The target was the sporulation protein YabP, from Bacillaceae.

Target sequence: MQFDANGYKNERDRERDHELKLVNRRRMELTGVKDVDSFDTEEFLLQTTLGYLVVRGENLHMKNLNVEEGLLTIQGKIEAFSYIDDHQGNKGKGFLSKIFK

Starting nanobody, numbered sequentially along its chain: QVQLVESGGGLVQAGGSLRLSCAASGITVISEAMGWYRQAPGKERELVAGIIGLRGSTYYADSVKGRFTISRDNAKNTVYLQMNSLKPEDTAVYYCAARKGRFSEKIYWGQGTQVTVSS

The two are predicted to dock like this:
Amino acid sequence: MQFDANGYKNERDRERDHELKLVNRRRMELTGVKDVDSFDTEEFLLQTTLGYLVVRGENLHMKNLNVEEGLLTIQGKIEAFSYIDDHQGNKGKGFLSKIFK
Amino acid sequence: QVQLVESGGGLVQAGGSLRLSCAASGITVISEAMGWYRQAPGKERELVAGIIGLRGSTYYADSVKGRFTISRDNAKNTVYLQMNSLKPEDTAVYYCAARKGRFSEKIYWGQGTQVTVSS
């Protein structure tokens, strides 16, 4: 049994670093993925520990998904990816109202 | 072709319950952001409840929290809105909606189902 000398931090192991590795524009390996909010063969919308990430491409498929460990591999032709920052004027509307706007 | 078909609306007395269904085709309800909106006469359409992500994170407007529950049945490709403790102010046309990711500007709408709550 292993403990940090400064305390018990096992629950904080879920706040993982977010890493993105793109291999030949055909495979994207991600850590720090909190959820997959929407996906199809052309677009993935991901919640990450550093914000929302959109991945666009062709023939995209999910591989090696492990939501508890925050791991995801996307295969297909990767054309673009972009992080989406929150807007300051959306206080009080909640997360999903921003998506549906 | 994406199609959303609502059902389950009707006339109900205050305090009653209704369950709305939204059968989807051309999309998969687990892979899209799904929501219920409502529009009362003379008012703008408002988001009532939403469900998103593989984890099924939910949102509710303050006016319906504790009374309404959104859910989905992935095997039937259907989204539900359980509406309990209905009030006359819940009277509206209820619309199922689906939105592909943030860069997609398409929102798919159903044709709506009328809910009327009498006092």
């Amino acid at each position: 049994m292993q403990f940090d000398a400064n305390g018990y931090k096992n629950e904080r192991d879920r706040e993982r670093d977010h890493e993105l590795k793109l291999v030949n524009r055909r495979r994207m390996e991600l850590t720090g993925v909190k959820d997959v909010d929407s996906f199809d063969t052309e677009e993935f919308l991901l919640q990450t520990t550093l914000g929302y990430l959109v991945v666009r491409g062709e023939n995209l498929h999910m591989k090696n998904l492990n939501v508890e460990e925050g791991l995801l591999t996307i295969q297909g032709k990767i054309e673009a990816f972009s992080y989406i920052d929150d807007h300051q004027g959306n206080k009080g509307k909640g997360f999903l109202s921003k998506i549906f706007k | 072709q994406v199609q959303l078909v609502e059902s389950g609306g009707g006339l109900v007395q205050a305090g009653g319950s209704l369950r709305l269904s939204c059968a989807a085709s051309g999309i998969t309800v687990i892979s899209e952001a799904m929501g219920w909106y409502r529009q009362a006469p003379g008012k703008e359409r408002e988001l009532v409840a939403g469900i998103i992500g593989l984890r099924g994170s939910t949102y509710y407007a303050d006016s319906v929290k504790g009374r309404f529950t959104i859910s989905r049945d992935n095997a039937k490709n259907t989204v539900y809105l359980q509406m309990n403790s209905l009030k006359p102010e819940d009277t509206a046309v209820y619309y199922c909606a689906a939105r592909k990711g943030r860069f997609s500007e398409k929102i798919y709408w159903g044709q709506g189902t009328q809910v009327t709550v009498s006092s």

All structures and outcomes described here were computed, and no affinity was measured.

The first variant put tyrosine in place of the binder's Arg55, in CDR2, and predicted binding was reduced. The arginine had lain against the target's Asp35 and Val67 and hydrogen-bonded to the backbones of Lys34 and Val67. The variant could not be placed reliably, but a rigid, neutral ring probably lacked arginine's reach and charge.

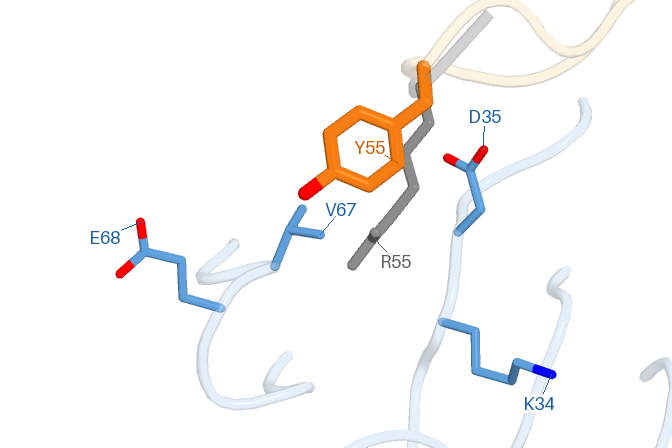
Tyrosine (orange) in place of Arg55 (gray), with the target's Lys34, Asp35 and Val67 (blue). Each close-up shows one of several predicted models, with close polar atoms joined by dashes; some don't hold up in repeat predictions, and the text doesn't count them.

Glycine in place of the neighbouring Leu54 also reduced predicted binding. Leucine had rested on the target's Val36, Phe39 and Met62, while its backbone bonded to Asp35 and Val36. The new pose was uncertain; glycine presumably left this hydrophobic patch uncovered and loosened the loop.

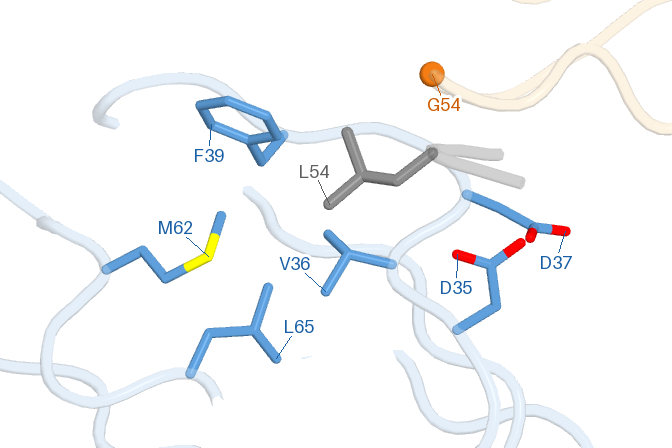
Glycine in place of Leu54, with the target's Val36, Phe39 and Met62.

With leucine in place of Arg102, in CDR3, predicted binding was unchanged. Contact with the target's Ile84 gave way to a backbone hydrogen bond to Glu43, suggesting that the arginine was dispensable.

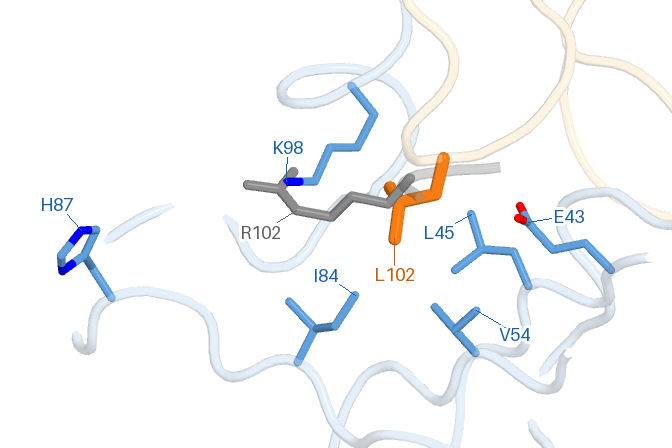
Leucine in place of Arg102, with the target's Glu43 and Ile84.

Proline in place of Ile52 in CDR2, together with histidine in place of Ser104 in CDR3, sharply reduced predicted binding. Ile52 had nestled among the target's Asp37, Phe95, Leu96 and Ile99, whereas Ser104 had no lasting contact. No dependable pose emerged. Proline may have disrupted this packing, though the changes were not separated.

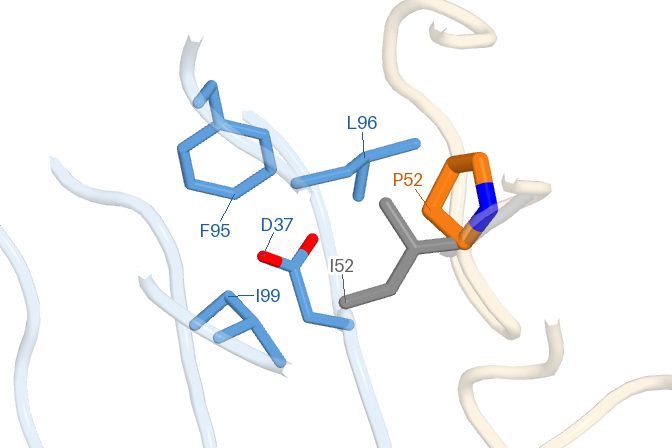
Proline in place of Ile52, overlaid on the parent's pose, with the target's Asp37, Phe95, Leu96 and Ile99.

Predicted binding was reduced by aspartate in place of Ser31 in CDR1 with glycine in place of Thr58 in CDR2. Ser31 had touched the target's Phe39 and hydrogen-bonded to its backbone; Thr58 had no consistent partner. The variant's placement was unclear. Negative charge near an acidic strand, or a floppier CDR2, could have been responsible.

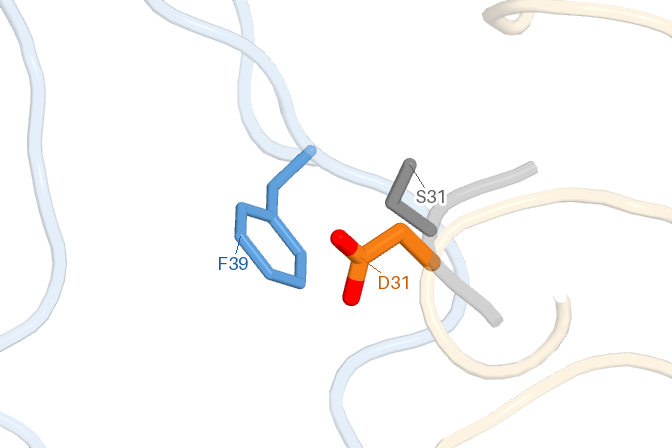
Aspartate in place of Ser31, with the target's Phe39.

Asparagine in place of Ser31, paired with phenylalanine in place of Gly101 in CDR3, reduced predicted binding and left the pose unresolved. Gly101 had only grazed the target's Ser38 and Glu43. A ring might not have fitted there, or serine's small size might have mattered beside Phe39.

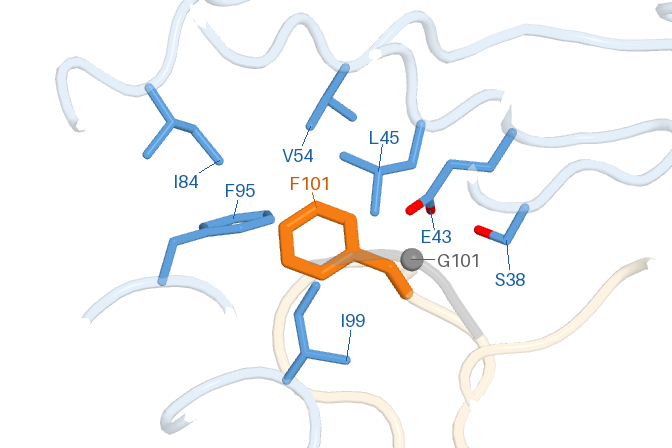
Phenylalanine in place of Gly101, with the target's Ser38 and Glu43.

The next variant carried asparagine in place of Gly53 and tyrosine in place of Thr58, both in CDR2. Predicted binding was greatly reduced. Gly53 had shared a backbone hydrogen bond with the target's Asp37, an approach that perhaps left no room for a side chain. No trustworthy pose resulted, and tyrosine's share was unknown.

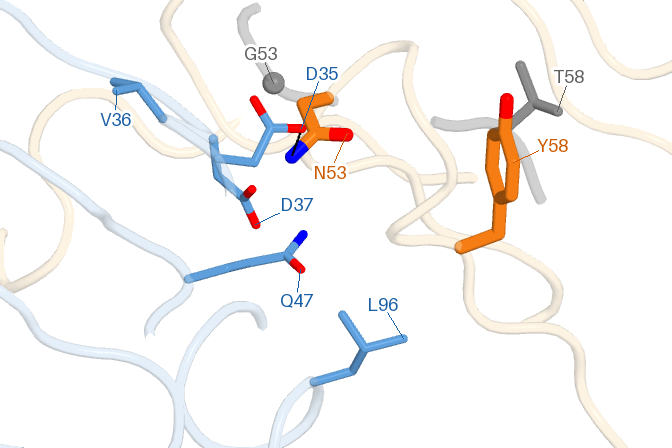
Asparagine in place of Gly53 and tyrosine in place of Thr58, with the target's Asp37 and Leu96.

On its own, asparagine in place of Ile52 reduced predicted binding. Although the complex was poorly defined, a polar amide seemed an unlikely match for the target's hydrophobic Phe95, Leu96 and Ile99, which isoleucine had contacted.

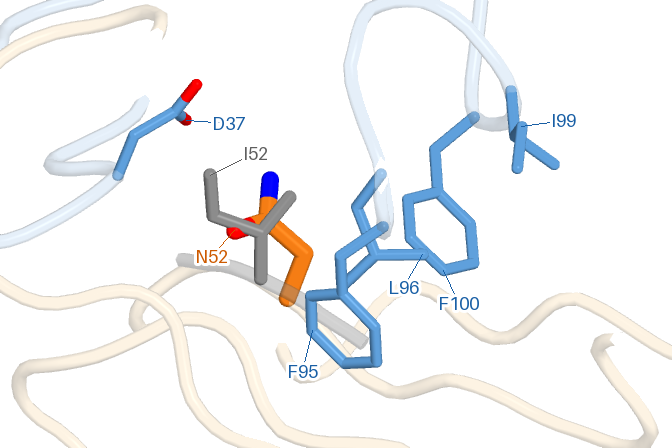
Asparagine in place of Ile52, with the target's Phe95, Leu96 and Ile99.

Tyrosine in place of Ala33, in CDR1, reduced predicted binding. Alanine's methyl group had sat against the target's Ile99, where a large ring probably caused crowding, though no reliable pose confirmed this.

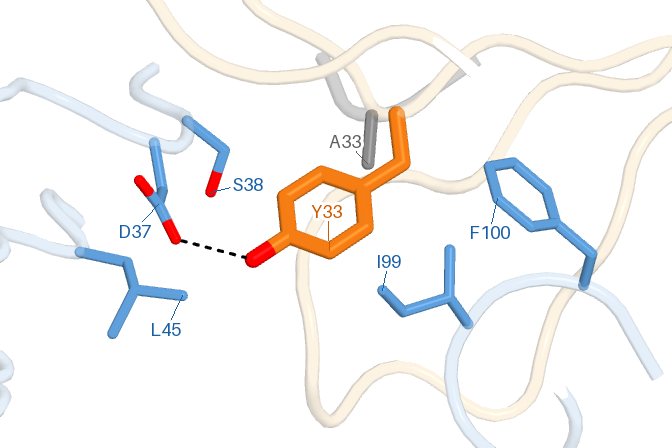
Tyrosine in place of Ala33, with the target's Asp37, Ser38 and Ile99.

With tyrosine in place of Ile51, in CDR2, predicted binding was reduced and the pose became doubtful. Ile51 had made no regular contact with the target, so the contacts did not explain the loss.

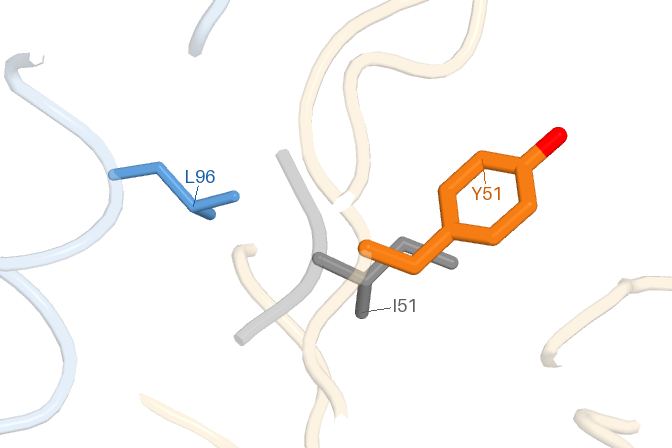
Tyrosine in place of Ile51, with the target's Leu96.

Two CDR2 changes, phenylalanine in place of Gly53 and methionine in place of Ser57, together reduced predicted binding. Ser57 had merely brushed the target's Asp35. The variant found no convincing position. Crowding at Gly53, close to the target's Asp37, was again plausible but not isolated.

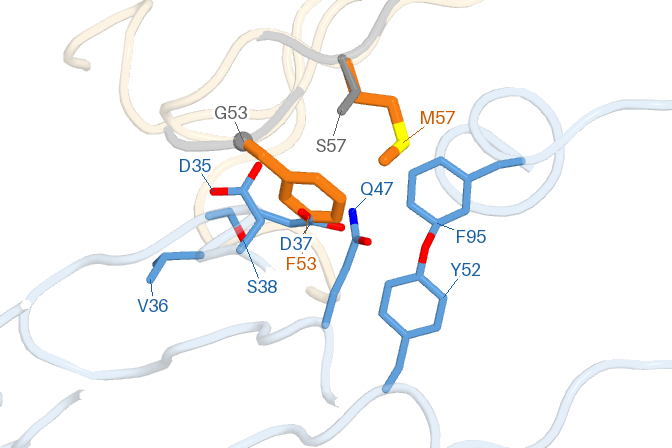
Phenylalanine in place of Gly53 and methionine in place of Ser57, overlaid on the parent's pose, with the target's Asp35 and Asp37.

Arginine in place of Ser57 improved predicted binding. The long, positive side chain formed salt bridges with the target's Asp35 and Asp37 and lay against Phe95. These gains apparently outweighed the loss of the backbone hydrogen bond from the binder's Gly53 to Asp37. This variant became the parent.

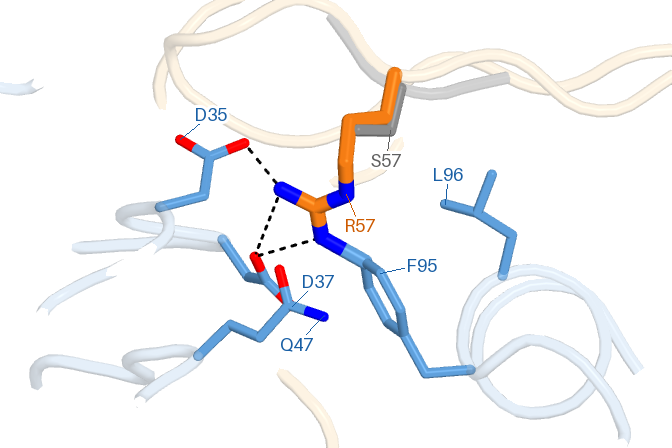
Arginine in place of Ser57, with the target's Asp35, Asp37 and Phe95.

Phenylalanine in place of Gly35 in CDR1, with lysine in place of Arg102, left predicted binding unchanged. Where glycine had scarcely reached the target's Phe100, the ring met both it and Leu96. Arg102's contact with the target's Leu45 and salt bridge with Asp86 gave way to a backbone bond to Ile99. The pose shifted: CDR3 gained hydrogen bonds to the target's Glu43 and Lys101, but the binder's Leu47 left Phe100, and its Leu54 left Phe39 and Met62. Gains and losses seemingly cancelled, and the parent stayed.

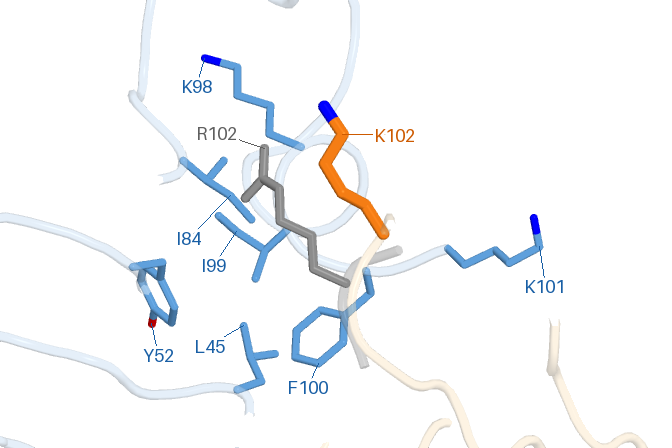
Lysine in place of Arg102, with the target's Leu45, Ile99 and Lys101.

Predicted binding was steeply reduced with asparagine in place of Gly53 and glutamine in place of Arg102, and no firm pose remained. In this parent, Gly53 had only skimmed target residues Asp35 to Asp37. Since position 102 had tolerated other changes, asparagine was the likelier cause, although losing the salt bridge to the target's Asp86 could have contributed.

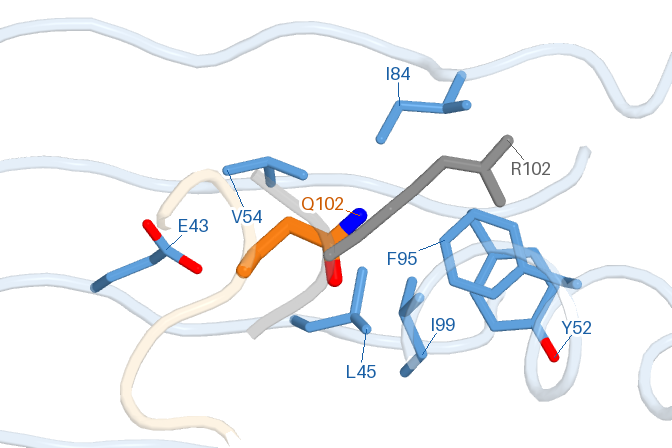
Glutamine in place of Arg102, with the target's Glu43, Leu45 and Ile84.

Methionine in place of Thr58 made no clear difference to predicted binding and was not kept. Threonine had been at the edge of the target's Leu96 and methionine found no stable partner, suggesting a peripheral position.

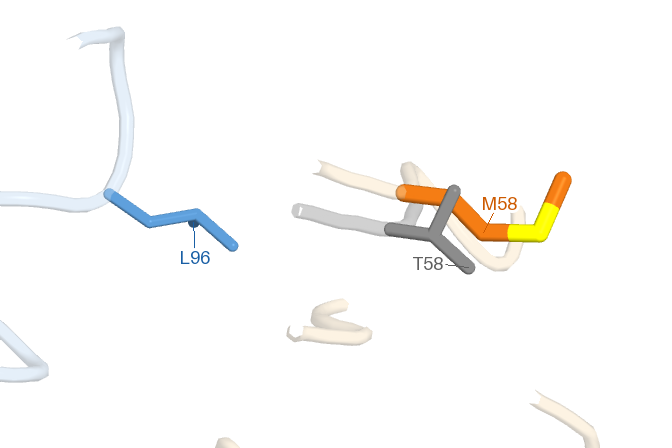
Methionine in place of Thr58, with the target's Leu96.

Two CDR1 changes, arginine in place of Glu32 and isoleucine in place of Gly35, greatly improved predicted binding. Glutamate had made only glancing contact with target residues Asp37 to Phe39, and in the starting design had lain near the like-charged Asp40. Arginine formed a salt bridge with Asp40 and a hydrogen bond to Phe39's backbone, while isoleucine settled against the target's Phe100. The binder's Ile30 gained contact with Phe39 as its Leu54 lost it. Both charge reversal and added packing plausibly helped, but neither was tested alone. Both changes were kept.

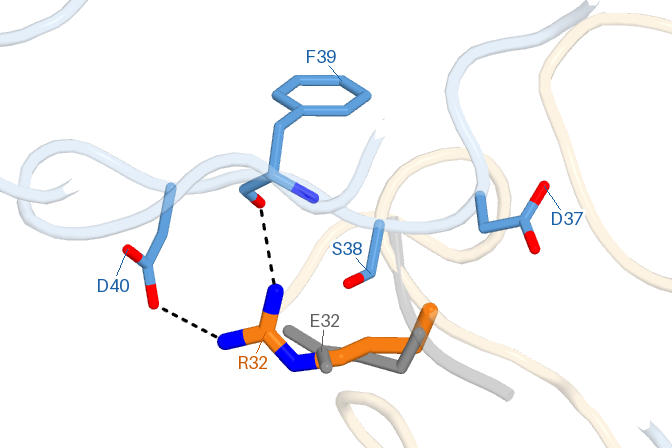
Arginine in place of Glu32, with the target's Phe39 and Asp40.

This last variant, carrying Arg32, Ile35 and Arg57, was the best overall. Its predicted binding was much improved over the start, with moderate confidence in the modelled interface.

Final sequence: QVQLVESGGGLVQAGGSLRLSCAASGITVISRAMIWYRQAPGKERELVAGIIGLRGRTYYADSVKGRFTISRDNAKNTVYLQMNSLKPEDTAVYYCAARKGRFSEKIYWGQGTQVTVSS

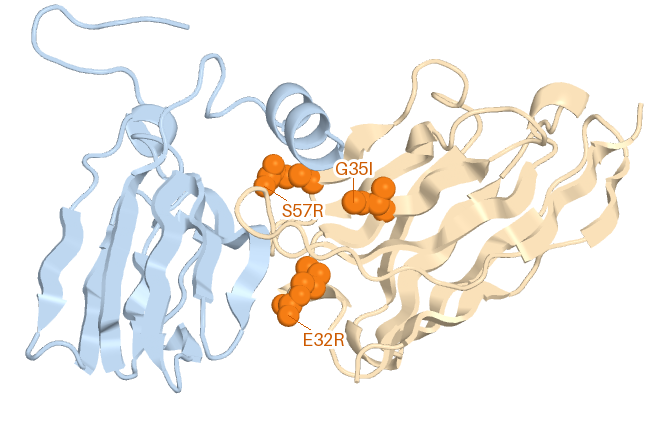
The final complex, with the target pale blue, the binder pale orange and the changed side chains as orange spheres.

Against YabP, the predictions favored long, positive side chains along the acidic strand: the binder's Arg57 facing the target's Asp35 and Asp37, Arg55 beside Asp35, and Arg32 and Lys100 facing Asp40. The binder's Ser31 and Leu54 held that strand through backbone hydrogen bonds.

They also favored hydrophobic packing, with the binder's Leu54 on the target's Val36 and Met62, and its Ile52 and Ile35 on the helical Ile99 and Phe100, respectively. The binder's Arg99 on Ile99 and Phe103 on Val54 and Ile84 also contributed contacts but were never varied. Binder position 102 was fairly tolerant, and position 58 accepted methionine.

The predictions argued against tyrosine at binder positions 33, 51 and 55, a polar residue at 52 and glycine at 54. They also favored keeping Ser31 and Gly53, although those were only ever changed alongside another residue.